The target is a bacterial growth inhibitor.

Target sequence: MPNTIGSKFGDVVLVPFPFTDQTVSKKRPAVVVSSDAYHRDRPDVIVAAITSRIAKTAVSVGDVLIEDWREAGLVKASLIKPVFTTVEQRLILRKLGALQPTDLVALRTAIQQVIG

Starting nanobody, numbered sequentially along the chain: QVQLVETGGGLVQAGGSLRLSCAASGRTFGDYYMAWFRQAPGTEREFVALISRKGMAVYADSVKGRFVISRDNDKNMAYLQMNSLKSEDTAIYYCGAILVANRVFFVPSPSYDYWGQGTQVTVSS

Predicted complex (target, then binder):
């Protein structure tokens, strides 16, 4: 079976997401932001954090509200934070879905404005 | 192209309420996120609230629990209900519109596609 879990830009995945100095990780939704070319040559992906805690999070530079969150496989209204982490592809727990076209464009724009 | 006109500003005592309105004209209002910003003299324009096309609302920490943003897509209107007003809320309030594809937030950087002329809110103590 080919490894289809989380190997494409815009895939919404469940990952073990580390907290600061703790070794205990939690499972968090994230979106793949690394390119297909990156994935062909490396065993990892770069992801951006997704949070459903919209009411508790101030909106800031680089945040993306996910318009079509249901269609992306999320269960609550969510936003993408510009908090990036490299994760080995084998550690991706499952694919929840993929961003829809307008959310993909917003993500590309946010990456370009945050990273350059 | 969208034009935005704010109304509803005025003078109000601390603890009071005001409701701001933003009337949009032009093409499809439903393709835009709508937001309110404010600017006090000598300061940068500051984010207040934003509402998505589908009604998801986010707020600056300074206004959470006191202000409510809403929209009526049939009337091309966005609203800001401001309750429990404080003297610190005194500012010119601007509504802004951003296309869904450009919805990367630059607070305080204005990346919004359209802005209104502003409406003055003055809160007396």
């Amino acid at each position: 079976m080919p490894n289809t879990i989380g190997s494409k830009f815009g895939d919404v995945v469940l990952v073990p997401f580390p907290f600061t100095d703790q070794t205990v990780s939690k499972k968090r939704p994230a979106v793949v932001v690394s390119s297909d070319a990156y994935h062909r040559d490396r065993p990892d992906v770069i992801v951006a954090a997704i949070t459903s805690r919209i009411a508790k999070t101030a909106v800031s530079v680089g945040d993306v509200l996910i318009e079509d969150w249901r269609e992306a496989g999320l269960v609550k209204a969510s936003l993408i934070k510009p908090v990036f982490t490299t994760v080995e592809q084998r550690l991706i727990l499952r694919k929840l879905g993929a961003l829809q076209p307008t959310d993909l464009v917003a993500l590309r724009t946010a990456i370009q404005q945050v990273i350059g | 192209q969208v034009q935005l006109v704010e109304t509803g500003g005025g003078l109000v005592q601390a603890g009071g309420s005001l409701r701001l309105s933003c009337a949009a004209s032009g093409r499809t209002f439903g393709d835009y996120y709508m937001a309110w910003f404010r600017q006090a003299p000598g300061t940068e324009r500051e984010f207040v609230a934003l509402i998505s096309r589908k009604g998801m609302a986010v707020y600056a920490d300074s206004v959470k629990g006191r202000f409510v943003i809403s929209r009526d897509n049939d009337k091309n209107m966005a609203y800001l209900q401001m309750n429990s007003l404080k003297s610190e809320d005194t500012a010119i309030y601007y509504c802004g519109a951003i296309l869904v594809a450009n919805r990367v937030f630059f607070v305080p950087s204005p990346s919004y596609d359209y802005w209104g002329q502003g409406t003055q809110v003055t809160v007396s103590s």

None of these binders has been made or assayed, so every structure and binding effect described here is a prediction.

## Step 1: Position 58

The binder mutation V58->Y, in CDR2, is expected to hurt. It swaps a small branched side chain for a large aromatic one. Neither this variant nor the starting design can be placed reliably on the target, so there are no contacts to explain the result.

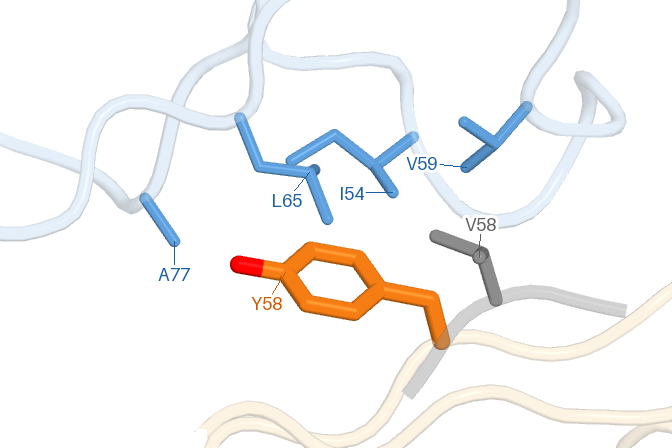
V58->Y near target I54, V59, L65 and A77, with the old side chain gray, the new one orange and target residues blue. The close-ups each come from a single predicted structure, whose polar contacts are dashed; the text counts only contacts that most of the models share.

## Step 2: Position 57

With A57->E in CDR2, computed binding goes down. A methyl group gives way to a negatively charged side chain, but the binder's placement stays uncertain and the cause is unclear.

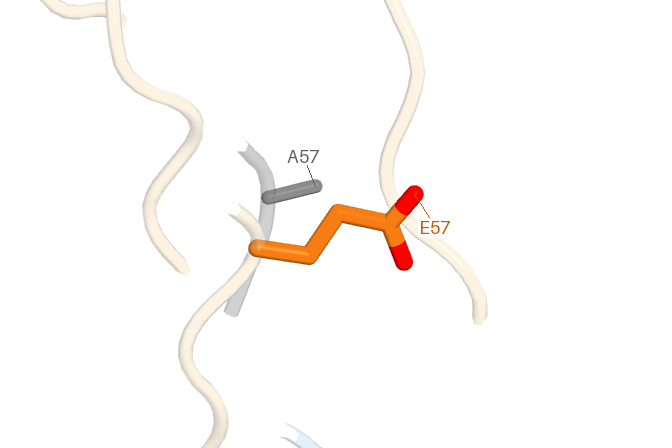
A57->E, with no target residue close enough to be drawn.

## Step 3: Position 52

S52->R, also in CDR2, lowers computed binding. Arginine is much longer than serine and carries a positive charge. Without a dependable pose, we cannot tell whether either property matters.

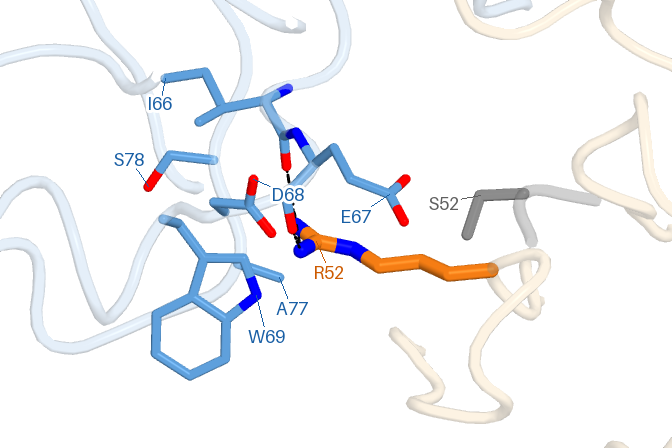
S52->R near target I66, E67, D68 and W69.

## Step 4: Positions 101, 106 and 107

Together, the CDR3 mutations A101->K, F106->Y and V107->G are expected to hurt. They make the loop more polar and probably more flexible, though no trustworthy complex links this to the outcome.

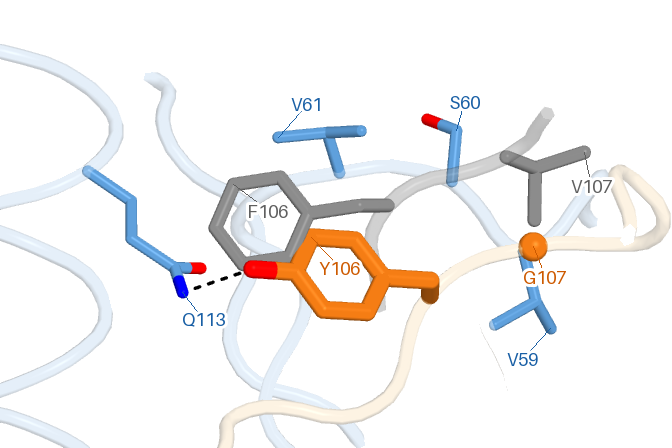
F106->Y and V107->G near target V59, S60, V61 and Q113.

## Step 5: Positions 58, 101 and 104

V58->N in CDR2 comes with A101->S and V104->D in CDR3, and computed binding falls. Each replaces a nonpolar side chain with a polar or charged one. The binder still has no settled position, and the effects cannot be separated.

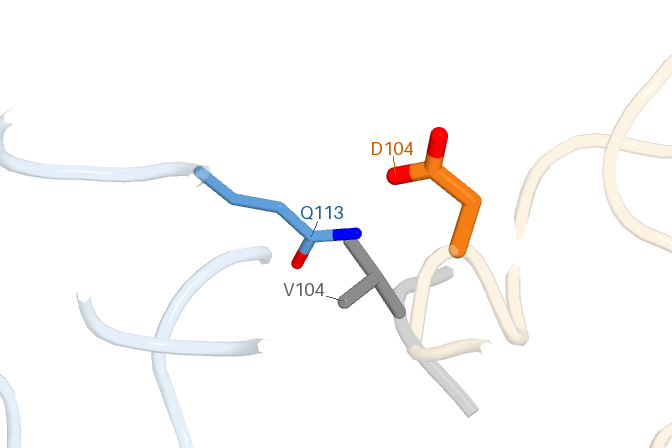
V104->D near target Q113, with the old binder laid onto the new pose.

## Step 6: Position 54

K54->H in CDR2 is expected to hurt. Histidine is shorter than lysine and mostly uncharged, but the pose is too uncertain to identify a lost interaction.

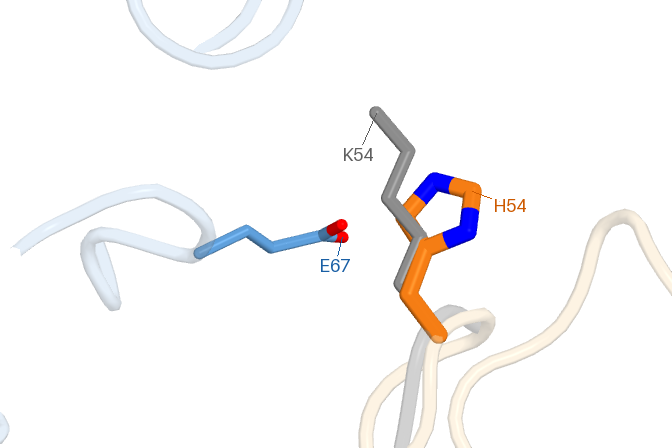
K54->H near target E67, with the old binder laid onto the new pose.

## Step 7: Positions 52, 53 and 101

When S52->Y and R53->E in CDR2 are combined with A101->V in CDR3, computed binding drops. The set adds bulk and reverses a charge, again with no reliable contacts to interpret. The starting sequence remains the best design so far.

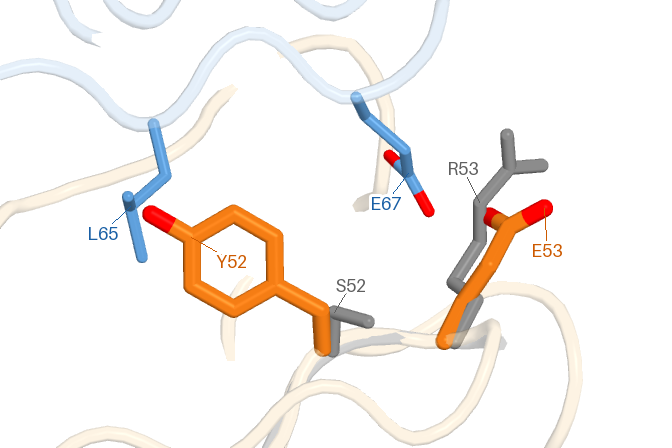
S52->Y and R53->E near target L65 and E67, with the old binder laid onto the new pose.

## Step 8: Position 56

With M56->I in CDR2, computed binding goes up. The binder now takes a well-defined position, with I56 resting against target L65, E67 and A77. Isoleucine is branched and less flexible than methionine, which may suit this largely nonpolar patch. The mutation is carried forward.

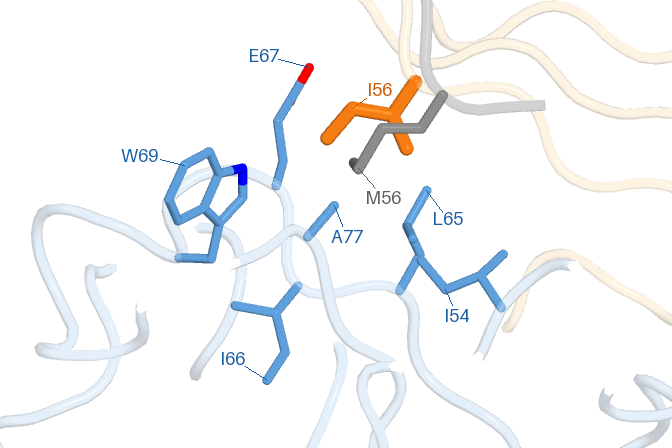
M56->I among target I54, L65, E67, W69 and A77.

## Step 9: Position 101

A101->G in CDR3 leaves computed binding about the same. The alanine only grazes target V105, and the glycine grazes V105 and T109, so the methyl group seems to contribute little. Binder R103 gains packing against target A106 and T109 without a clear benefit, and alanine stays.

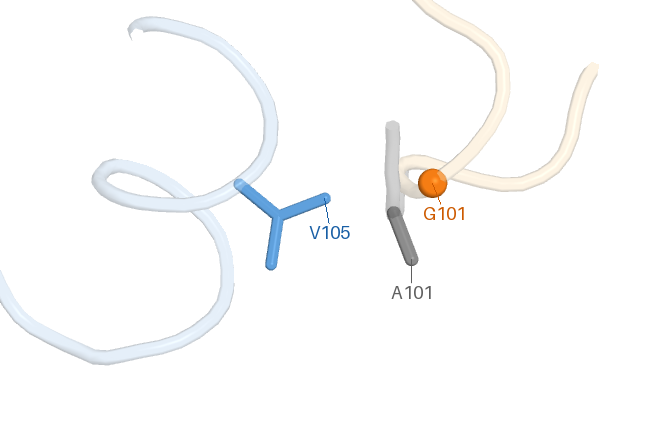
A101->G beside target V105.

## Step 10: Positions 53 and 106

The pair R53->K in CDR2 and F106->H in CDR3 is expected to hurt. In the best design so far, binder R53 holds target E67 through packing, a salt bridge and a backbone hydrogen bond, while binder F106 lies against target V59, S60 and D63. The variant loses its defined pose. Lysine keeps the charge but not arginine's geometry, and histidine is more polar than phenylalanine; either could be responsible.

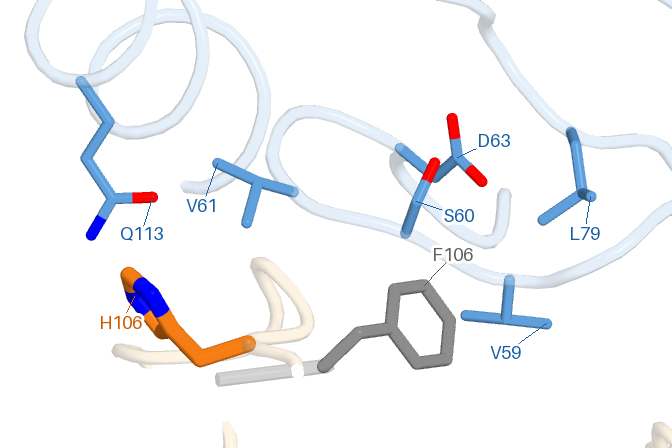
F106->H near target V59, S60, V61 and D63.

## Step 11: Positions 56, 58 and 100

I56->Y and V58->P in CDR2, with V100->I in CDR3, send computed binding sharply down. Beforehand, binder I56 sits on target L65, E67 and A77, binder V58 on target I54, V59 and L65, and binder V100 on target T102. Afterward, no reliable pose remains. Tyrosine may crowd the patch and proline may distort the backbone, but neither is tried alone.

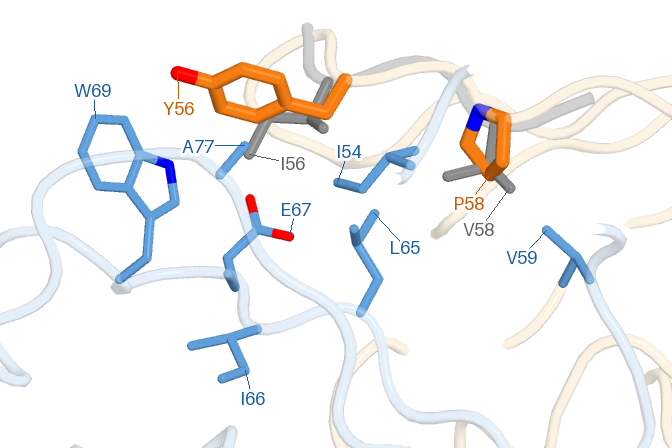
I56->Y and V58->P near target I54, V59, L65, E67 and A77.

## Step 12: Positions 106 and 108

F106->M and P108->L, both in CDR3, are expected to help. Binder M106 keeps only target V59 among the phenylalanine's partners, while L108 reaches target V61, where the proline had no lasting contact. Binder R103 gains a salt bridge to target D103 and a hydrogen bond to the backbone of target L65, and binder F105 meets target T109.

These gains apparently outweigh the loss of hydrogen bonds from binder S52, R53 and K54 to target E67. Both mutations are kept.

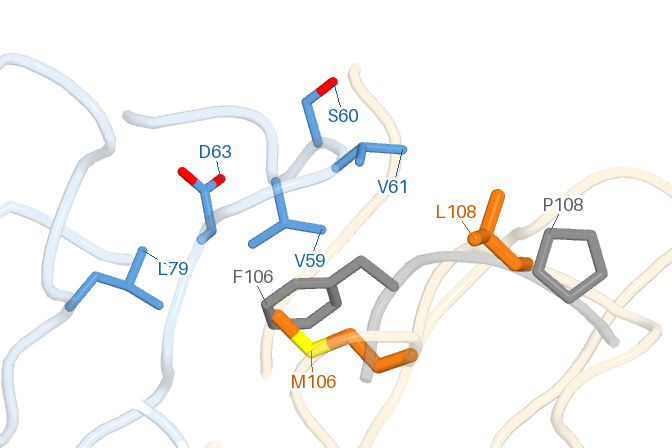
F106->M and P108->L near target V59, S60, V61 and D63.

## Step 13: Positions 33 and 104

With Y33->F in CDR1 and V104->P in CDR3, computed binding goes down. Binder F33 still touches target E67 but lacks the hydroxyl that hydrogen-bonded to it. The pose shifts, and binder position 104 moves from target T109 and A110 to V105 and A106.

Binder M106 and V107 find new contacts, but binder R103 loses its links to target D103 and L65, and binder V58 leaves target V59. Proline restricts the backbone and cannot donate a hydrogen bond, so it may be reshaping CDR3.

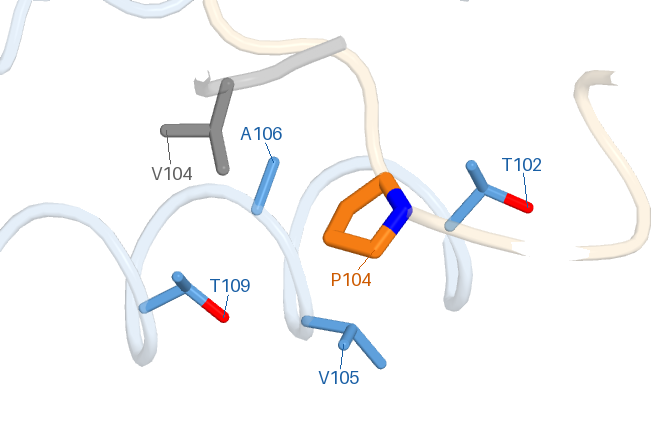
V104->P near target T102, V105, A106 and T109, with the old binder laid onto the new pose.

## Step 14: Positions 33, 101 and 102

Y33->F in CDR1, now with A101->I and N102->K in CDR3, raises computed binding. Binder F33 gives up the hydrogen bond but packs against both target L65 and E67. The larger I101 reaches target V105, while binder position 102 has no steady partner before or after.

Binder R53 and K54 regain their backbone hydrogen bonds to target E67 and binder S52 packs against it, although binder V104 and F105 leave target T109. All three mutations are carried forward and share the credit. Since F33 is tolerated here, proline becomes the likelier cause of the drop in step 13.

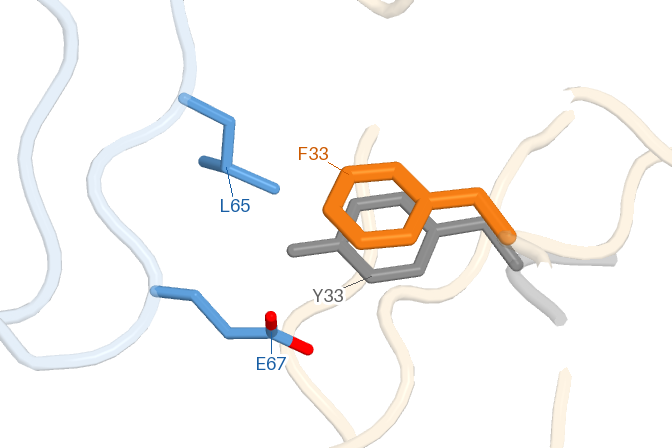
Y33->F beside target L65 and E67.

## Step 15: Positions 50 and 52

The CDR2 mutations L50->Y and S52->V are expected to hurt badly. Binder L50 only brushes target L65, and S52 sits against target E67; after the change, the binder can no longer be placed with confidence. There may be too little room for the larger side chains, and valine also removes a hydroxyl beside an acidic group.

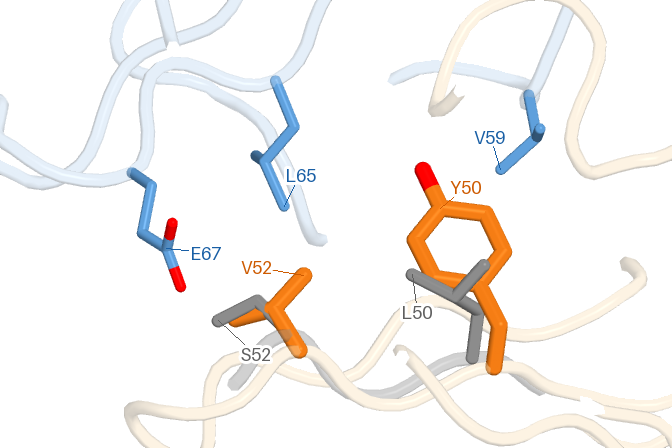
L50->Y and S52->V near target V59, L65 and E67.

## Step 16: Positions 52, 53 and 54

Computed binding falls steeply with S52->N, R53->K and K54->Y in CDR2. Binder N52 hydrogen-bonds to target E67 and touches L65. However, K53 keeps none of the arginine's contacts with target E67, and Y54 merely skims that residue, losing the lysine's backbone hydrogen bond to it and salt bridge to target D68.

Elsewhere, binder V58 and I101 lose packing, while binder K64 and V100 gain some. The weakened hold on the target's acidic pair is the likeliest explanation.

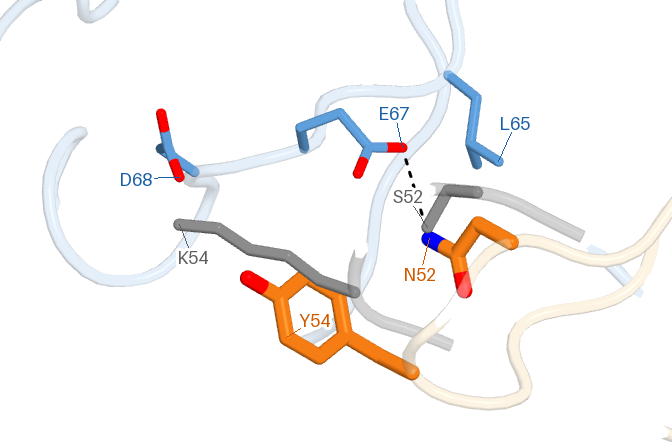
S52->N and K54->Y near target L65, E67 and D68.

## Step 17: Position 100

V100->P in CDR3 is expected to help. The valine packs against target T102, whereas the proline makes only glancing contact with target A106, so local packing does not explain the gain. Binder F33 leaves target L65, and the binder's framework K64 adds a hydrogen bond to the backbone of target I54. Proline may hold the loop in a favorable shape, and it is kept.

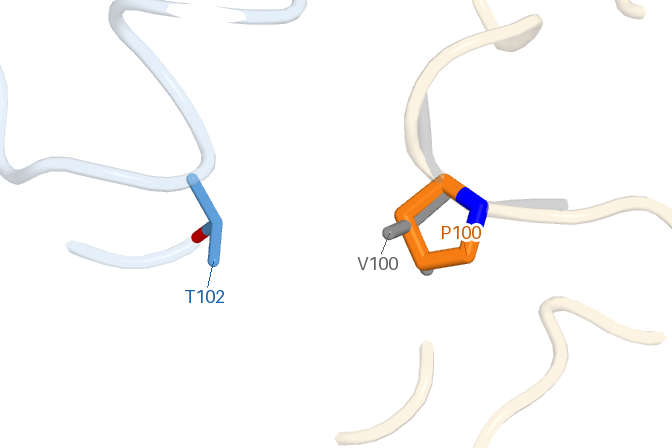
V100->P beside target T102.

## Step 18: Positions 59, 100 and 105

Y59->R in CDR2, with P100->E and F105->L in CDR3, takes computed binding far down. Binder position 59 trades a light touch on target V59 for packing on A55, while binder K64 loses its packing on target A55 and its hydrogen bonds to the backbone of I54 and A55.

Binder E100 touches target T102 but brings a negative charge near target E67. Binder L105 keeps target Q113 but loses the phenylalanine's contact with V61. Repulsion and lost contacts could both contribute, and none of these mutations is kept.

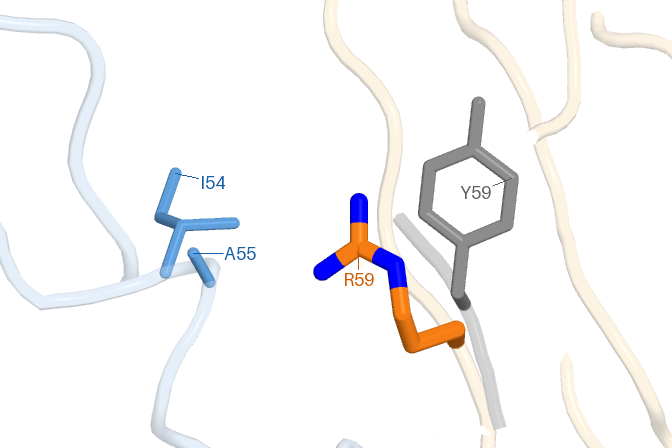
Y59->R near target I54 and A55.

## What the predictions favor

The best design overall comes from step 17 and carries Y33->F, M56->I, V100->P, A101->I, N102->K, F106->M and P108->L. Its computed binding is far above that of the start, and its interface is predicted with confidence.

Final sequence: QVQLVETGGGLVQAGGSLRLSCAASGRTFGDYFMAWFRQAPGTEREFVALISRKGIAVYADSVKGRFVISRDNDKNMAYLQMNSLKSEDTAIYYCGAILPIKRVFMVLSPSYDYWGQGTQVTVSS

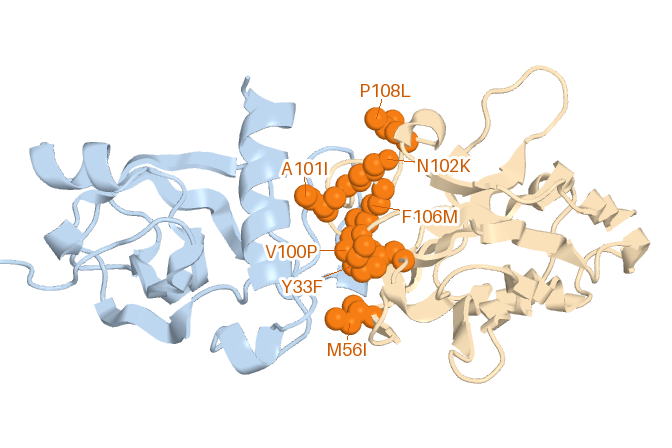
The final complex, with the target pale blue, the binder pale orange and side chains that differ from the start as orange spheres.

At the target's acidic E67 and D68, the predictions favor hydrogen-bond donors and positive charge. Binder S52, R53 and K54 supply these, with F33 packed alongside. Next to them, compact branched side chains fit best: binder I56 on target L65 and A77, and binder V58 on target I54 and V59. The binder's framework K64 hydrogen-bonds to the backbone of target I54, A55 and T57.

In CDR3, the favored pattern is one arginine among mostly nonpolar residues, with proline at 100. Binder R103 pairs with target D103, I101 covers target V105 and T109, and V104 hydrogen-bonds backbone to backbone with target G62. Binder F105, M106, V107 and L108 cover the target's V59 to V61 stretch.

The predictions argue against enlarging binder S52 or replacing K54. With less certainty, because these mutations come only in groups, they also disfavor replacing binder R53, adding aromatic bulk at binder positions 50 or 56, putting proline at 58 or 104, and placing negative charge near target E67.